# Designing an antibody Fv against Spt4

The target is transcription elongation factor Spt4 from Thermoprotei: MDRGKPEEGEGPCQGERKVSKRTSARFKCCLKCKALLPNQANICPNCKSSEFTTDWSGIVIVFDPENSAIAKTLNLTKPGRYAIRCK

The starting Fv, numbered sequentially along each chain: VH: EVQLQESGPSLVKPSQTLSLTCSVTGDSFTLAFWSWIRKFPGNKLEYMGYINYDGNTYYHPSLKSRISITRDTSKNQYYLQLNSVTTEDTATYYCARSDDGYWGQGTSVTVSS VL: DIVLTQSPATLSVTPGDSVSLSCRASQSVFHYLHWYQQKSHESPRLLIKYANIRQSGIPSRFSGSGSGTDFTLSINSVETEDFGMYFCQQVFSKLETFGGGTKLEIK

Structure prediction before any mutation:
Amino acid sequence: MDRGKPEEGEGPCQGERKVSKRTSARFKCCLKCKALLPNQANICPNCKSSEFTTDWSGIVIVFDPENSAIAKTLNLTKPGRYAIRCK
Amino acid sequence: EVQLQESGPSLVKPSQTLSLTCSVTGDSFTLAFWSWIRKFPGNKLEYMGYINYDGNTYYHPSLKSRISITRDTSKNQYYLQLNSVTTEDTATYYCARSDDGYWGQGTSVTVSS
Amino acid sequence: DIVLTQSPATLSVTPGDSVSLSCRASQSVFHYLHWYQQKSHESPRLLIKYANIRQSGIPSRFSGSGSGTDFTLSINSVETEDFGMYFCQQVFSKLETFGGGTKLEIK
Repeated sequence: MDRGKPEEGEGPCQGERKVSKRTSARFKCCLKCKALLPNQANICPNCKSSEFTTDWSGIVIVFDPENSAIAKTLNLTKPGRYAIRCK
Repeated sequence: EVQLQESGPSLVKPSQTLSLTCSVTGDSFTLAFWSWIRKFPGNKLEYMGYINYDGNTYYHPSLKSRISITRDTSKNQYYLQLNSVTTEDTATYYCARSDDGYWGQGTSVTVSS
Repeated sequence: DIVLTQSPATLSVTPGDSVSLSCRASQSVFHYLHWYQQKSHESPRLLIKYANIRQSGIPSRFSGSGSGTDFTLSINSVETEDFGMYFCQQVFSKLETFGGGTKLEIK
């Protein structure tokens, strides 16, 4: 359980993972296509929208959308990280 | 499968406006980005800009003062206008859904007196 | 602008050789990197999309690897039809950019 992580509204010095929580704090969600991008991204590379939210939950990782039943079910055509819920 | 084809003049005089049409088949304009890209003599590729599914555009900063990209969704076409051309605009012009890797066959445009 | 630097500029090989082509981005483009082949007077042919996904119809001797800033296109056992220009393209930013290309030519 290592330590030195920036604070995201929790107490200081949470080292670990806190994995889901830290992943959530490091990413924002595109409101148009639900892609999860780094907080420093200015535009969604999948749909070119600049509308993002930090209020998202759940992660689906798509490696090869053409061969992924989950990607087809969720109508995801591009590889990447996606939120299940994005508001 | 999406198919794109460019059409327009192959010769344009300096100071005139270059106008090209991209005809799209096998897809709709929804949820897609439609780009113009050109290849100069010497094999350098330059991204010119796009029109997206919401009708919003983006243009390369060096072209912003003289480029226009428009669309007609009822015809499944989108268009390039490049004003005040010079011989430096001589290139092969491609329409593309380039973020997905679909390209037209290209049209060669020469700017000459 | 995100600059893509391709190396080497020219790669001279004999059919049957295996080669690697490099594309380095000036900042992270994550997996948003495509590889193309372009022969004279043809449009670009997509080989690899999103760093490592082979496009349908592309021979298995082509593969892509890397993420972030360092990307590689590998060709196992080059065939005579493989000679030509190879470009990388980043599609991470609004302004898409292309590498300067690697020419693959017969030794």

All structures and changes in binding described here are computed predictions, not experimental observations.

## The light-chain loops and CDR-H2

The first candidate combines light-chain H31->R and F92->L. H31 rests on target P79 and hydrogen-bonds to its backbone, while F92 covers target P45. It scores far below the parent sequence, here the starting Fv, and yields no reliable pose. Flat rings may suit these prolines better than flexible or branched side chains.

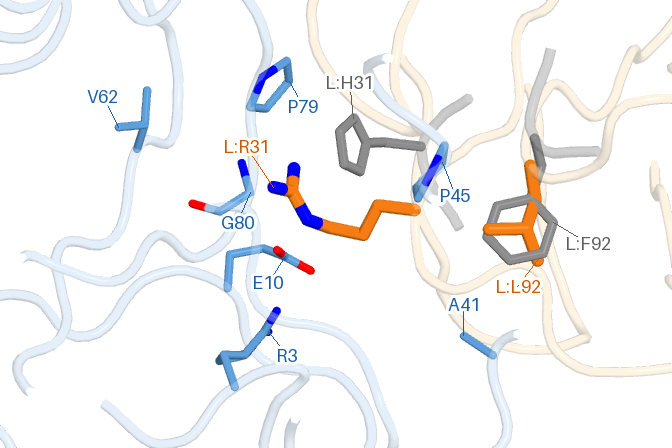
Light-chain H31->R and F92->L near target P79 and P45, with old side chains gray, new ones orange and target residues blue. Each close-up shows one of several predicted models, with close polar atoms joined by dashes; the description keeps to bonds found in a majority of the models.

Next come heavy-chain D54->F and light-chain Y32->F. D54 forms a salt bridge with target K32; Y32 lies against target P45 and hydrogen-bonds to N46. The pair scores far below the parent sequence, and its placement is uncertain. Each substitution removes a polar group, so either loss could be responsible.

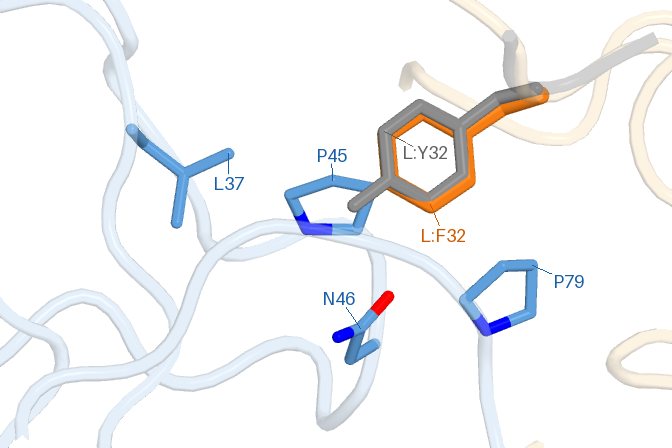
Light-chain Y32->F beside target P45 and N46.

Light-chain K49->Y and I53->K alter a framework salt bridge to target E66 and a CDR-L2 contact with target D64 and P79. This candidate also scores far below, with no dependable structure. Tyrosine cannot supply the lost charge, and lysine may fit the proline less well than isoleucine.

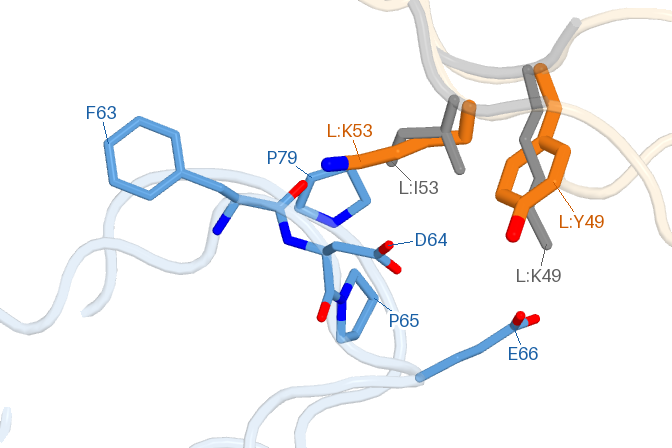
Light-chain K49->Y and I53->K near target D64, E66 and P79.

Heavy-chain Y50->W enlarges a ring lying against target K48, while light-chain Y32->K removes the ring at target P45 and N46. The result scores far below the parent sequence. No clear binding mode emerges, so crowding and lost ring packing remain conjectures.

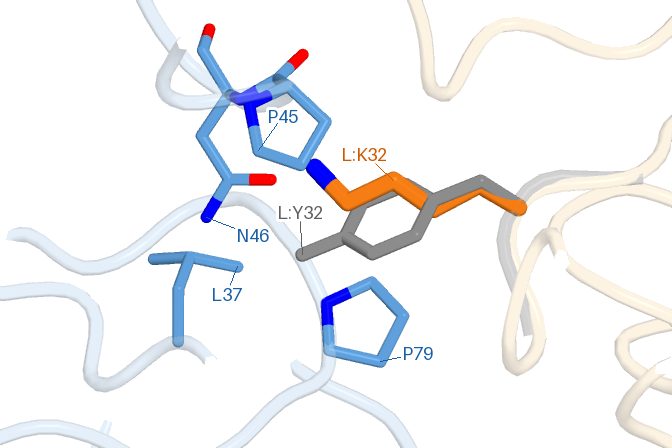
Light-chain Y32->K with target P45 and N46.

Light-chain Y50->I and F92->Y change the rings that meet target K78 and P79, and target P45, respectively. Together they score far below, leaving the pose unresolved. Isoleucine may lack the necessary breadth, or the added hydroxyl may be poorly accommodated.

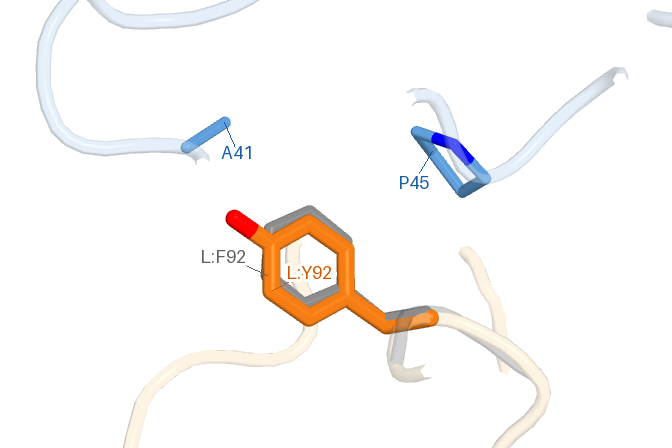
Light-chain F92->Y near target A41 and P45.

## Around target K78 and the prolines

Heavy-chain D99->P replaces a salt-bridge partner of target K78, and light-chain F30->Y adds a hydroxyl to the ring on target P38. This candidate scores above the parent sequence and takes its place. P99 now packs against K78, and Y30 stays on P38. Proline may stiffen CDR-H3 while neighboring heavy-chain D100 supplies the charge, though either substitution could account for the gain.

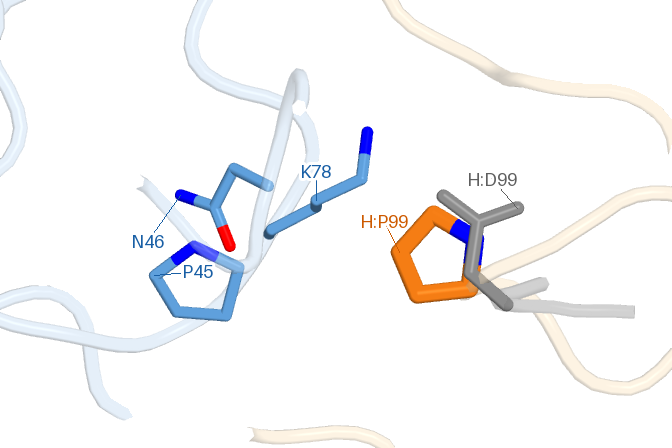
Heavy-chain D99->P beside target N46 and K78.

Light-chain Y32->W and Y50->S enlarge the ring at target P45 and N46 and remove the one at target K78 and P79. The combination scores far below the new parent sequence and cannot be placed reliably. Tryptophan may be too bulky for its site, or serine too small for its own.

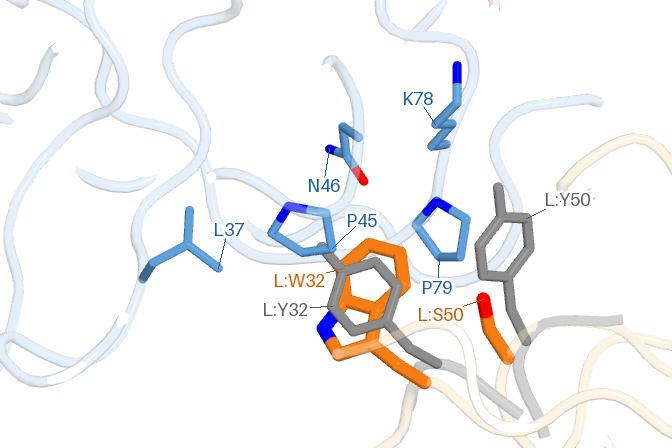
Light-chain Y32->W and Y50->S with target P45, N46, K78 and P79.

Heavy-chain D54->Q accompanies light-chain Y50->D. In this parent sequence D54 only grazes target K32, whereas Y50 still covers target K78 and P79. The candidate scores far below, without a trustworthy pose. A possible charge pair with K78 may be a poor exchange for an aromatic surface.

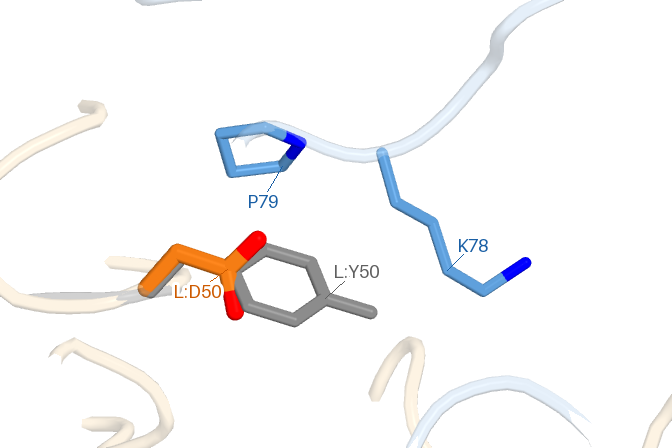
Light-chain Y50->D near target K78 and P79.

## The target loop from I43 to K48

Heavy-chain F33->Y and light-chain K94->E change residues resting on target K48 and I43, respectively. Scoring above the parent sequence, both are carried forward. Y33 spreads across target N46, C47 and K48, while E94 keeps the I43 contact. Broader packing may help, as may a negative charge near this lysine-bearing loop; the effects cannot be separated.

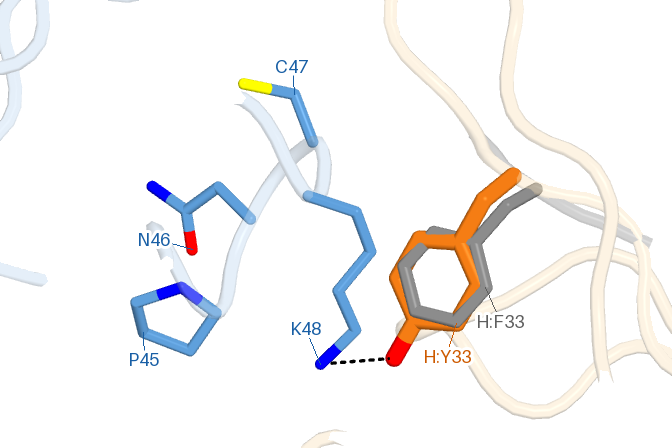
Heavy-chain F33->Y against target N46, C47 and K48.

The next candidate carries heavy-chain F29->V and light-chain Y32->D. F29 scarcely reaches target T77, while Y32 contacts target P45 and N46 and hydrogen-bonds to the latter. It scores far below, and its geometry is uncertain. Every candidate replacing Y32 fares badly, suggesting that both ring and hydroxyl matter, although it never changes alone.

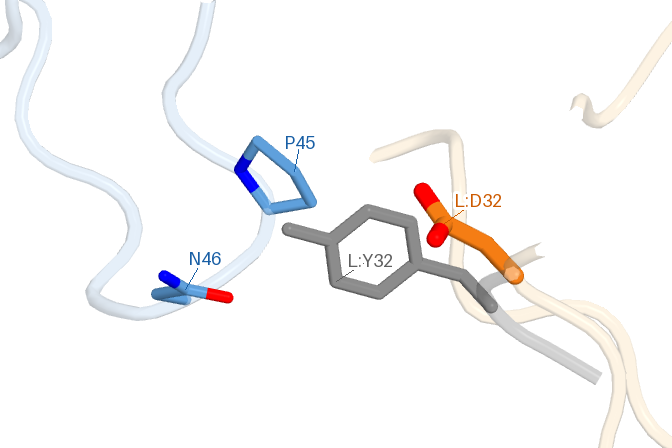
Light-chain Y32->D beside target P45 and N46.

Heavy-chain D100->I removes the remaining salt bridge to target K78, and light-chain E94->S shortens the side chain on target I43. These substitutions score far below the parent sequence. I100 lies against K78, but S94 only brushes target I43 and K48.

Elsewhere, heavy-chain N52 loses its hydrogen bond to the target C47 backbone, and light-chain H31 loses its hold on target P79. Light-chain Y30, F92 and E96 gain contacts with target Q40, A41 and K48, respectively, apparently without compensating. Leaving K78 without its countercharge is a plausible cost.

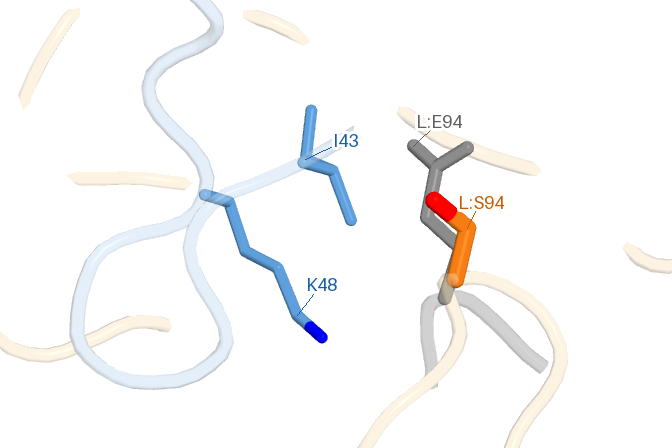
Light-chain E94->S near target I43 and K48.

## CDR-H1 and CDR-L3

Heavy-chain F29->T and L31->Y alter a marginal contact with target T77 and packing against target K32 and C33. The candidate scores far below, with no credible pose to explain why. Tyrosine's hydroxyl may fit poorly, or threonine may reshape the loop.

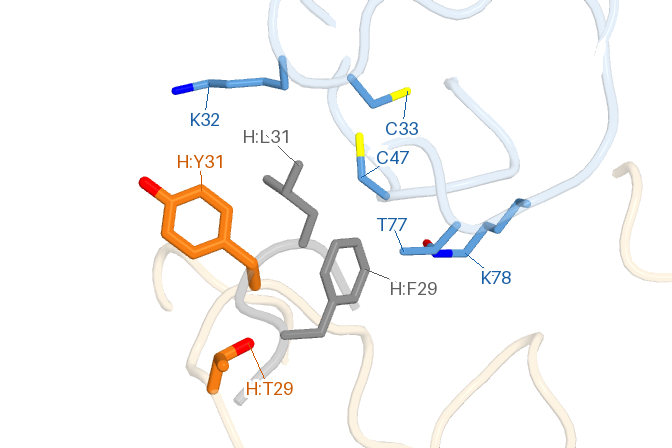
Heavy-chain F29->T and L31->Y with target K32, C33 and T77.

Heavy-chain F29->D revisits the position near target T77, alongside light-chain S93->Y, whose serine hydrogen-bonds through its backbone to target K48. This pair scores above and becomes the parent sequence. D29 only skims target K78, and Y93 only skims K48, without that hydrogen bond; heavy-chain N52 gains packing against K48. These contacts do not clearly explain the gain, though longer-range attraction between D29 and K78 may contribute.

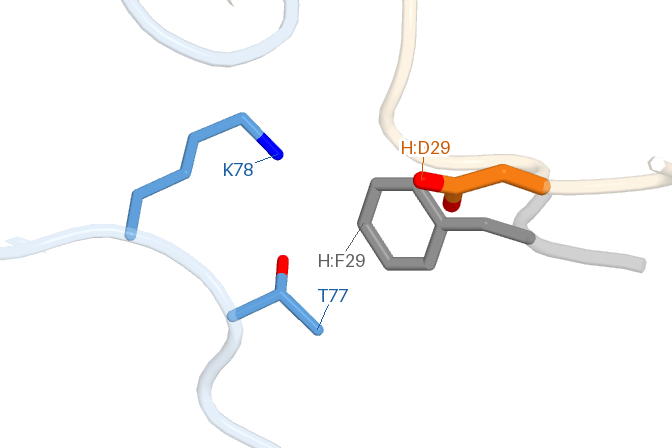
Heavy-chain F29->D near target T77 and K78.

Heavy-chain L31->F changes a residue now touching target K32, C33 and C47, and light-chain I53->L changes one touching target D64 and P79. The candidate scores about level with the parent sequence, which is retained. F31 keeps K32 and C33 but loses C47, and L53 preserves its contacts. Heavy-chain Y53 picks up target K32 and C47, and heavy-chain D29 hydrogen-bonds to target T77. These hydrophobic exchanges seem mainly to redistribute contact.

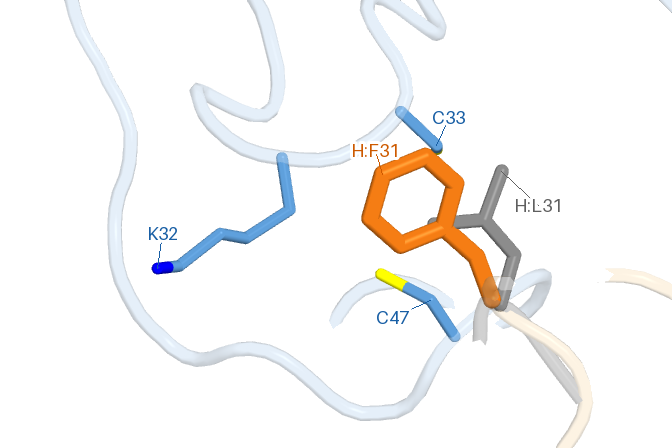
Heavy-chain L31->F beside target K32, C33 and C47.

Light-chain V91->G and F92->W replace a valine at the fringe of target P45 and K48 and the ring on P45. The result scores far below the parent sequence. W92 spans target P38, A41 and P45, G91 remains peripheral, and light-chain E96 gains a salt bridge to K48. However, light-chain H31 loses its packing on target P79, and light-chain Y32 its hydrogen bond to target N46. A larger ring or looser backbone may disturb more valuable neighboring contacts.

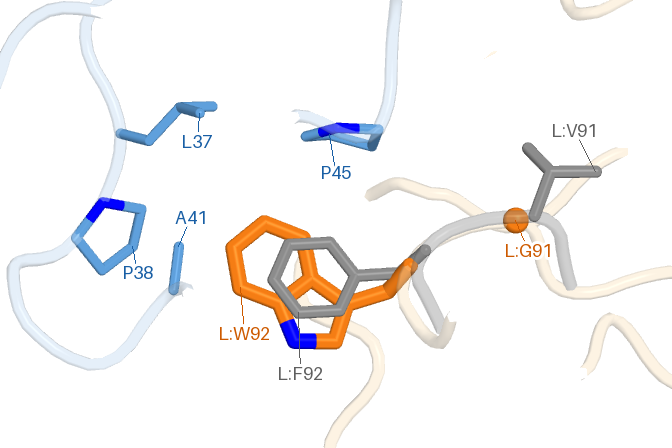
Light-chain V91->G and F92->W near target P38, A41 and P45.

## The whole interface

The best design carries heavy-chain F29->D, F33->Y and D99->P with light-chain F30->Y, S93->Y and K94->E. It scores far above the start, and its interface is predicted with confidence.

Its sequence: VH: EVQLQESGPSLVKPSQTLSLTCSVTGDSDTLAYWSWIRKFPGNKLEYMGYINYDGNTYYHPSLKSRISITRDTSKNQYYLQLNSVTTEDTATYYCARSPDGYWGQGTSVTVSS VL: DIVLTQSPATLSVTPGDSVSLSCRASQSVYHYLHWYQQKSHESPRLLIKYANIRQSGIPSRFSGSGSGTDFTLSINSVETEDFGMYFCQQVFYELETFGGGTKLEIK

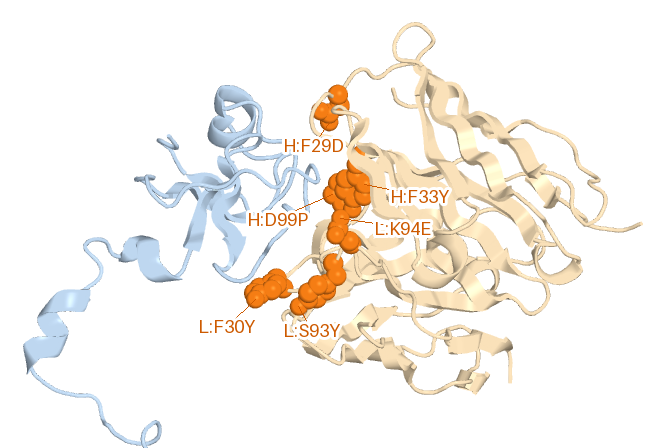
The final complex, with the target pale blue, the binder pale orange and side chains that differ from the start as orange spheres.

The predictions favor light-chain rings against the target's prolines: Y30 on P38, Y32 and F92 on P45, and H31 and Y50 on P79. They also favor keeping the hydrogen bonds from light-chain Y32 to target N46 and from light-chain H31 to the P79 backbone. Heavy-chain Y33, Y50 and N52 supply aromatic packing and hydrogen bonds along target N46 to K48, while hydrophobic side chains suit heavy-chain position 31 and light-chain position 53.

The favored charges are complementary: heavy-chain D100 and D54 face target K78 and K32, and light-chain K49 faces target E66. With D100 present, proline suits heavy-chain position 99, and glutamate at light-chain position 94 is long enough to rest on target I43.

Because substitutions come in pairs, these individual preferences are inferences. The predictions argue against replacing light-chain Y32 or Y50, stripping target K78 of its last salt bridge, or adding bulk at the expense of established contacts.